Mutating a nanobody against a putative pre-16S rRNA nuclease

The target is the putative pre-16S rRNA nuclease of Carboxydothermus hydrogenoformans.

Target sequence: MKVLGLDVGDKKIGVALSDELGLTAQGLTVIYRTSLKKDLEEIKKIIDLHHVTEVVIGYPRNMNGTAGPRAELVKRFARELYKFTGIKPVFWDERLSTVEAEKLLISGDISRRKRKKVIDKLAATLILSGYLNYKSKN

Starting nanobody, numbered sequentially rather than by an antibody scheme: EVQLVESGGGLVQPGRSLTLSCAASGFTFDNYLAGWYRQAPGKQRELVAAIGRVGTAYADSVKGRFTISRDNAKNSIYLQMNSLRPEDTALYYCAINKVRLEGDSIVISRAYWGQGTQVTVSS

Structure prediction before any mutation:
Amino acid sequence: MKVLGLDVGDKKIGVALSDELGLTAQGLTVIYRTSLKKDLEEIKKIIDLHHVTEVVIGYPRNMNGTAGPRAELVKRFARELYKFTGIKPVFWDERLSTVEAEKLLISGDISRRKRKKVIDKLAATLILSGYLNYKSKN
Amino acid sequence: EVQLVESGGGLVQPGRSLTLSCAASGFTFDNYLAGWYRQAPGKQRELVAAIGRVGTAYADSVKGRFTISRDNAKNSIYLQMNSLRPEDTALYYCAINKVRLEGDSIVISRAYWGQGTQVTVSS
Repeated sequence: MKVLGLDVGDKKIGVALSDELGLTAQGLTVIYRTSLKKDLEEIKKIIDLHHVTEVVIGYPRNMNGTAGPRAELVKRFARELYKFTGIKPVFWDERLSTVEAEKLLISGDISRRKRKKVIDKLAATLILSGYLNYKSKN
Repeated sequence: EVQLVESGGGLVQPGRSLTLSCAASGFTFDNYLAGWYRQAPGKQRELVAAIGRVGTAYADSVKGRFTISRDNAKNSIYLQMNSLRPEDTALYYCAINKVRLEGDSIVISRAYWGQGTQVTVSS
């Protein structure tokens, strides 16, 4: 049984997936958004193919820690995902920026093209990793 | 097997400094993410500072006051805490995640955790 991590953006949804035991978080794919219905159908396919039982969504906050306008858009997406899949998503507040994550996690010996593919999934991977660490400690 | 042992916590007055140490065994600092986390009573554990191969990152609440560093020869990670405040009071944990690149995806392993060291900042 696997956990799915989602980074919901305006144009893209980053997708990460755990192993069966929740010991690793790995970037899986990027969904290039077209419509809410089609986006949810792609996520449902991933859920079914990988036997996903839990979904975690990154929760954006303003710099002062309050919920911003993007948080409301993500909450709406989560409600529609729940209606469509039957899985109620969990929110996770990842504290690292994309720039910080890139500097911490990516070596300089990969090609520019490969680097971009890695970066596009990185936020979802961090969201999932943070959630898995929280679960294992508690 | 990776083992992490934190030390350096204690009771200090506001405005003072402490240095936390994390000694790692069964592990070398190649492809990794290491960090300090803290948990105050009744609160969730939060990231304080992280260090990877080439970069560092800090929680906004500690920027300018805390510095993470490492000593590869001693297989150790440090947190220098300056200008301590009562809100810094917490149990501080060291954590390490192994990180690798598989194809075009980063893989992050579940963290190894230390047992924690208590920092109390009080008049």

All structures and outcomes here are computed predictions, not measurements.

What happens with A111S, which adds a hydroxyl to a CDR3 alanine whose backbone hydrogen-bonds to target N133? The modelled interaction stays about the same. The serine keeps the backbone bond and adds its own to N133, while binder R110 gains bonds to target G22 and S136. Surface hydrogen bonds may do little more than replace bonds to water. The starting design remains the incumbent, the best design so far.

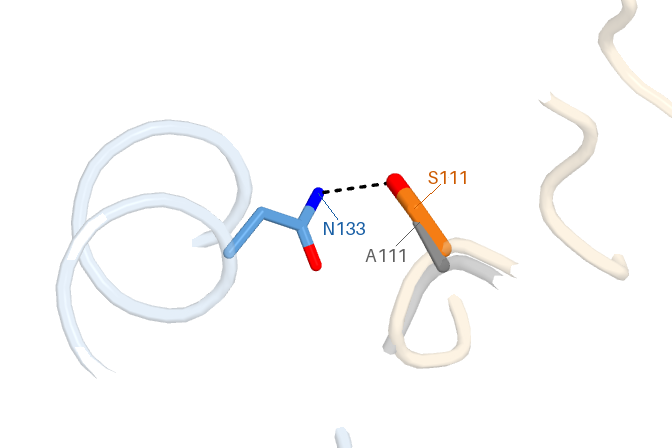
A111S beside target N133, with the old side chain in gray, the new one in orange and the target in blue. Here and below, any dashes link polar atoms that lie close in one sampled model; the text follows the consensus of the predictions, so the two can differ.

How about R53N/I106L/V107I? In CDR2, R53 only brushes target L104 and S107, while in CDR3, I106 rests on target V118 and L122, and V107 on target T24 and Q26. Together the mutations are computed to be neutral, and none is kept. N53 makes a backbone bond with target L104, L106 shifts to target L105 and pairs its backbone with target G27, and I107 keeps the valine's partners. Binder V99 and S105 lose some packing, so gains and losses may cancel.

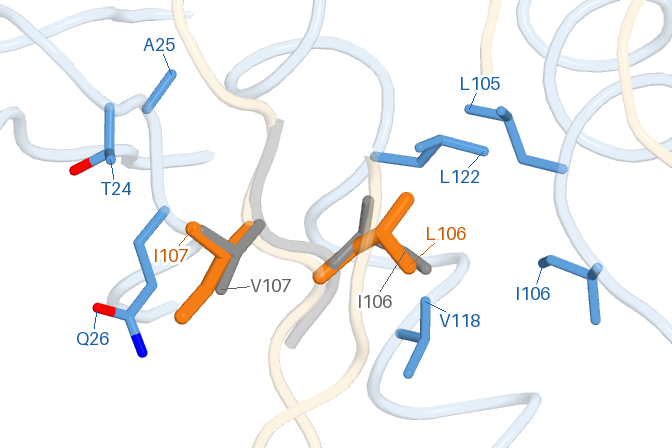
I106L and V107I among target T24, Q26, L105, V118 and L122.

Binder A50, in CDR2, lies against target L104, so what does the bulkier A50V do? It is computed to be probably unfavorable, and the alanine stays. Valine touches the same leucine and finds no new partner. Its branched side chain may fit less comfortably, although the contacts show no clear cause.

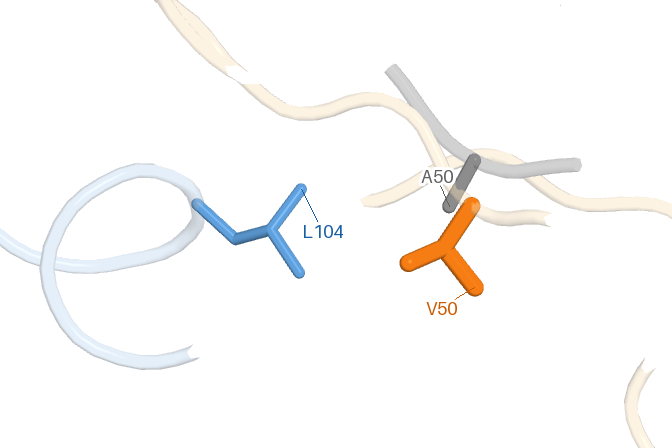
A50V next to target L104.

In CDR3, R110 pairs its backbone with target L23 and leans on both L23 and S136. Does R110H make a difference? The modelled interaction hardly changes, and the incumbent stands. Histidine retains the backbone bond and the packing on L23 but lets go of S136, which suggests that the contacts with L23 matter more here than arginine's reach or charge.

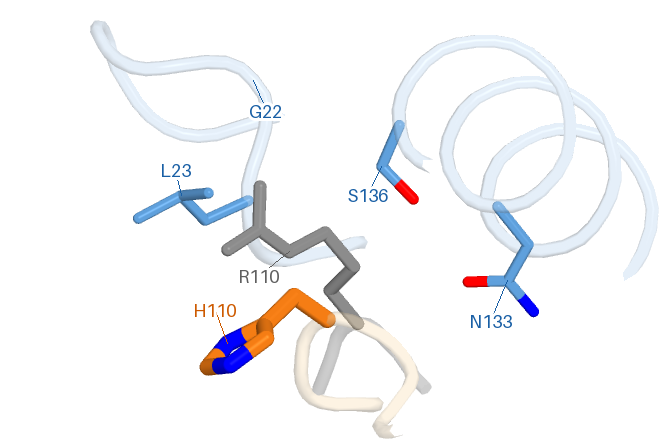
R110H with target G22, L23, N133 and S136.

What would you expect of A57Y/L101R/D104G/I108L? A57, in CDR2, touches target E100. In CDR3, L101 lies along target K114, D104 touches target K117 and forms a salt bridge with K121, and I108 pairs its backbone with target A25 while resting on T125 and S129. The modelled interaction gets far weaker, and the variant is dropped. It cannot be placed reliably on the target, so there are no new contacts to read. Removing an acid and adding an arginine near several lysines is a plausible cause, but no single mutation can be blamed.

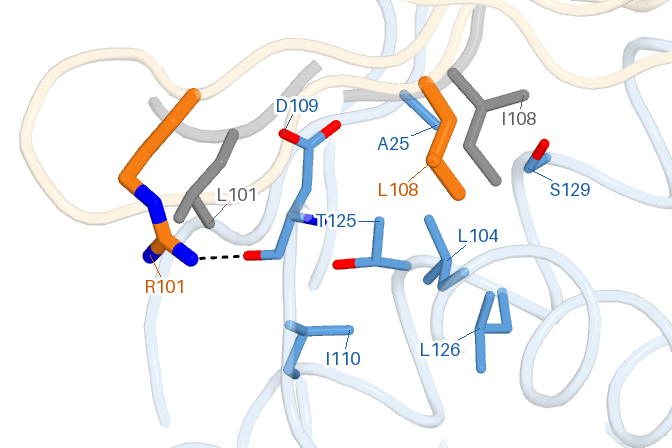
I108L and L101R with target A25, L104, I110, T125 and S129.

And R53N/N97Q/I106L? Binder R53 again starts at the fringe of target L104 and S107, and binder I106 on target V118 and L122, while N97, in CDR3, scarcely reaches target S129 and N133. This combination is computed to be favorable and becomes the incumbent. N53 bonds backbone to backbone with target L104, L106 sits on target L105 and V118, and Q97 hydrogen-bonds to target S129. Glutamine's extra methylene may bring its amide within reach of that serine. The earlier neutral variant containing R53N/I106L points toward Q97, although it also carried V107I.

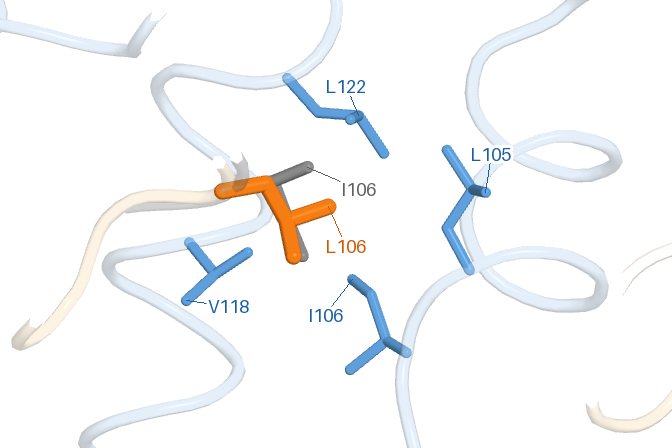
Binder I106L among target L105, I106, V118 and L122.

Where does L101Y/S105L/L106T lead? In CDR3, L101 touches target K114, S105 hydrogen-bonds to target K121 and the backbone of G27, and L106 covers target L105 and V118. The result is computed to be strongly unfavorable, and the incumbent is retained. No dependable binding arrangement emerges. Leucine cannot make the serine's side-chain hydrogen bonds, threonine offers less nonpolar surface than leucine, and tyrosine needs more room, so any of the three could contribute.

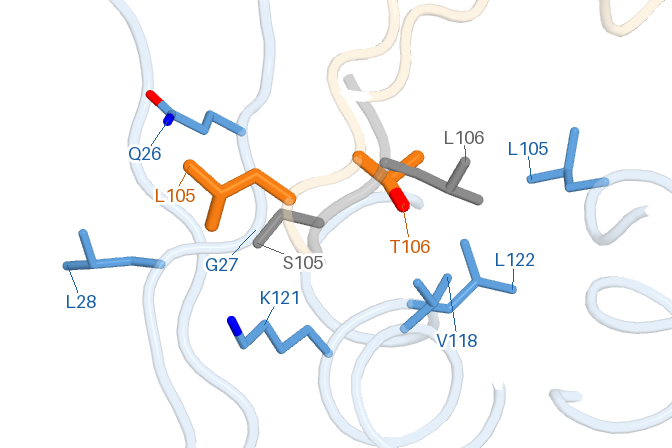
L106T and S105L near target G27, L105, V118, K121 and L122.

What comes of V54G/Q97N/E102D? V54, in CDR2, grazes target K103, L104 and I106. In CDR3, Q97 bonds to target S129, and E102 only just meets target Q26. The modelled interaction is about as strong as before, so nothing is carried forward. G54 makes a backbone bond with target L104, N97 bonds to target N133, and D102 to target Q26, while binder G55 pairs with the backbone of target K103. These bonds may make up for the one lost at S129, so glutamine does not appear indispensable.

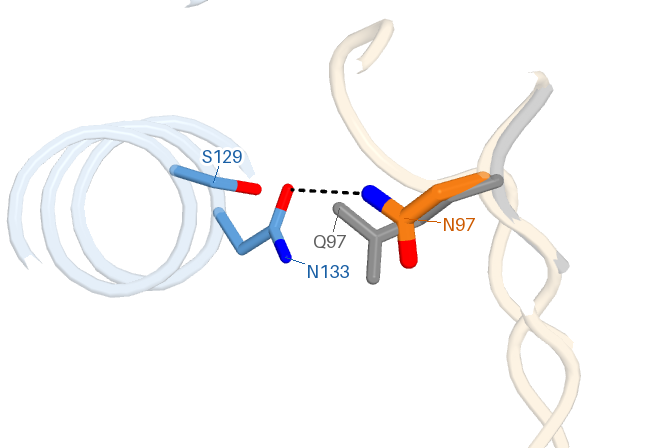
Q97N with target S129 and N133.

Binder V107 rests on target T24 and Q26, so what does V107I do alone? It is computed to be neutral, and valine stays. Isoleucine meets the same two residues, suggesting that either branched side chain covers this patch of strand adequately. This variant also differs from the earlier R53N/I106L/V107I only by N97Q, which strengthens the case that glutamine helps in that setting.

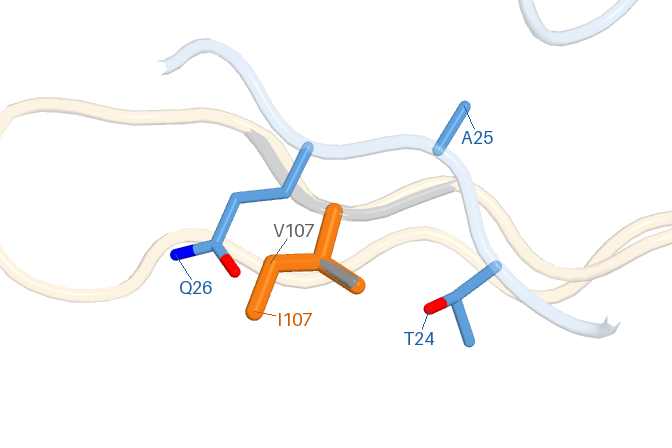
V107I against target T24, A25 and Q26.

In the incumbent, A57 of CDR2 touches target E100 and L104. How does A57S fare? The modelled interaction gets weaker, and the alanine is kept. Serine stays against E100 and hydrogen-bonds to it, but no longer contacts L104. The new bond may fail to repay the cost of stripping water from two polar groups and giving up a nonpolar contact.

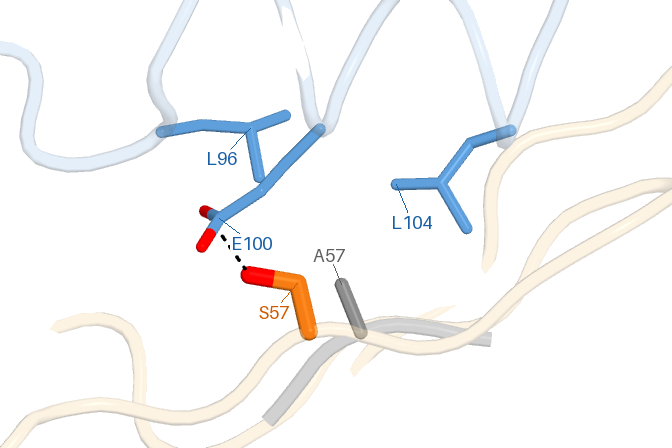
A57S with target L96, E100 and L104.

S109, in CDR3, makes only glancing contact with target L23, T24, S129 and N133. What follows from S109W? The modelled interaction gets stronger, and this variant takes over as the incumbent. Tryptophan lies against target T24, with no contacts gained or lost elsewhere. As the only mutation it earns the credit, probably because its broad ring covers surface that serine leaves exposed.

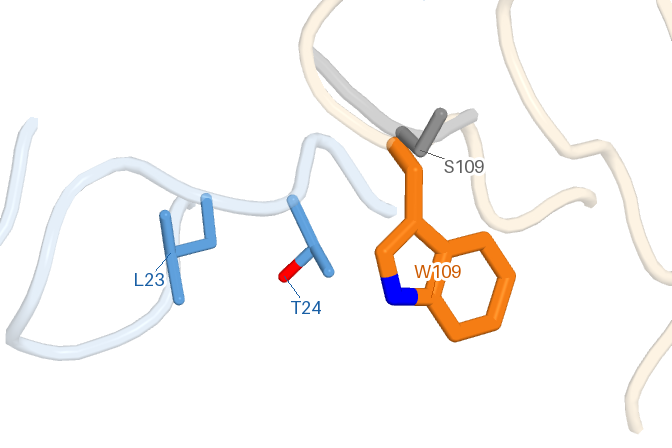
S109W beside target L23 and T24.

What about V54G/G55N/E102D/V107I? In CDR2, V54 and G55 both skim target K103 and L104. In CDR3, E102 is at the edge of target Q26, and V107 lies on target T24 and Q26. The set is computed to be favorable, and all four mutations pass into the incumbent. N55 rests against target K103 and hydrogen-bonds to its backbone, while binder N53 gains packing on target L104 and a bond to the backbone of target I106. G54 has no stable contact, and D102 and I107 behave much like their predecessors. G55N is a likely contributor, since the other three have appeared in neutral variants, but it is not tested alone and may rely on the flexible glycine beside it.

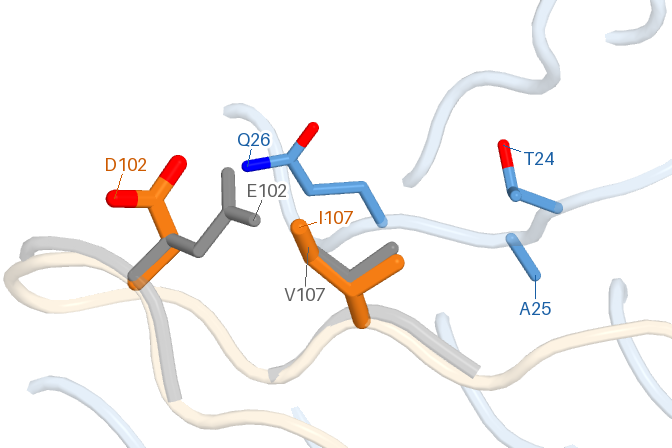
V107I and E102D with target T24, A25 and Q26.

How does CDR3 respond to D104L/L106T/I107N/W109Y? D104 now forms a salt bridge with target K117 and a backbone bond to K121, and L106 touches target L105 and pairs with the backbone of G27. I107 covers target T24 and Q26, and W109 also lies on T24. The modelled interaction becomes much weaker, so the variant is discarded. Binder L104 finds no lasting partner, and binder L101 slips off target I110 and K114. T106 keeps the backbone bond but trades target L105 for G27, L122 and T125. N107 loses T24, which Y109 still touches. Losing the acid beside the lysines may loosen this part of the loop, though the polar replacements at binder positions 106 and 107 could matter as much.

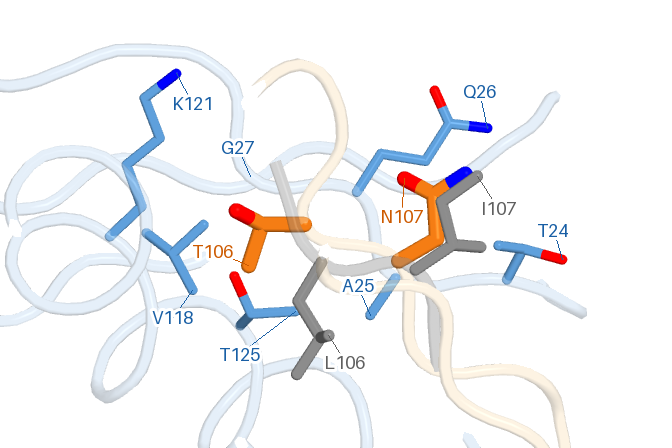
L106T and I107N among target T24, Q26, G27, V118, K121 and T125.

With CDR2 remodelled, what is the effect of W109S, which puts serine back where tryptophan lies on target T24? It is computed to be unfavorable, and the tryptophan stays. Serine only brushes target L23, T24 and S129, and contacts shift at binder N53, A57 and L101. The preference for tryptophan thus holds in two backgrounds, consistent with a benefit from covering T24.

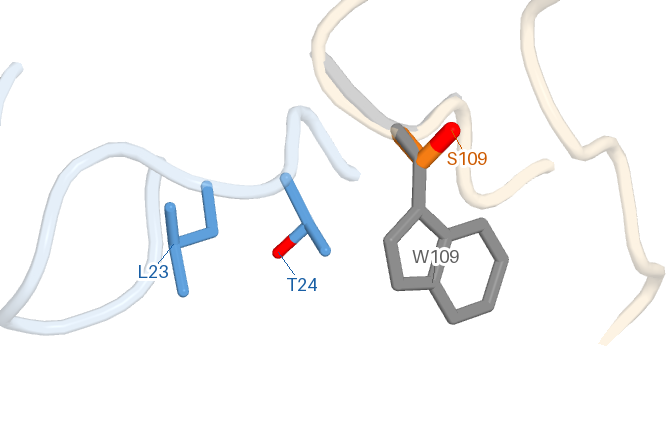
W109S beside target L23 and T24.

The best design overall carries R53N/V54G/G55N/N97Q/E102D/I106L/V107I/S109W. Its modelled interaction is far stronger than that of the starting nanobody, and its interface is predicted with confidence.

Final sequence: EVQLVESGGGLVQPGRSLTLSCAASGFTFDNYLAGWYRQAPGKQRELVAAIGNGNTAYADSVKGRFTISRDNAKNSIYLQMNSLRPEDTALYYCAIQKVRLDGDSLIIWRAYWGQGTQVTVSS

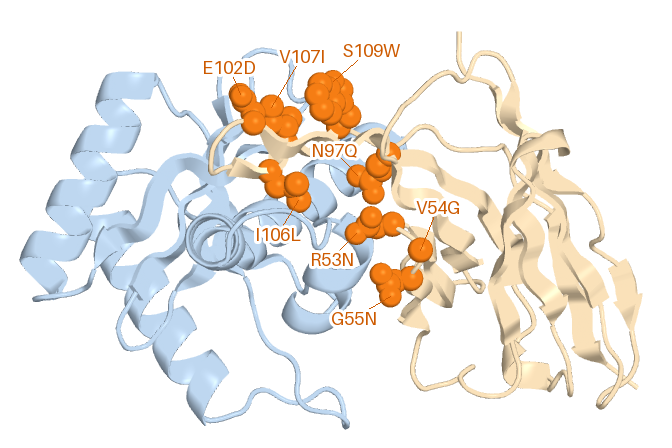
The final complex, with the target in pale blue, the binder in pale orange and the side chains that differ from the start as orange spheres.

So what does this target want from a binder? The predictions favor a CDR3 that runs along target residues 23 to 27, with the backbones of binder L106, I108 and R110 bonded to target G27, A25 and L23, respectively. They favor nonpolar side chains along that stretch of the binder: leucine or isoleucine at 106, valine or isoleucine at 107, isoleucine retained at 108 and, most clearly, tryptophan at 109. Binder positions 110 and 111 tolerate histidine and serine, respectively.

Near target K114, K117 and K121, the favored designs keep a nonpolar L101, an acidic D104 and a small, hydrogen-bonding S105, although the evidence comes only from combined mutations. Binder Q97 offers an amide to target S129. Around target K103 to I106, the predictions favor binder N53 and N55 bonding to the target's backbone, while binder L33 and V99 supply nonpolar contact.

The predictions argue against serine in place of binder A57, probably against valine in place of A50, and against shrinking W109 to serine. Above all, they disfavor sweeping CDR3 changes that remove D104 or S105 while also replacing the nonpolar residues nearby.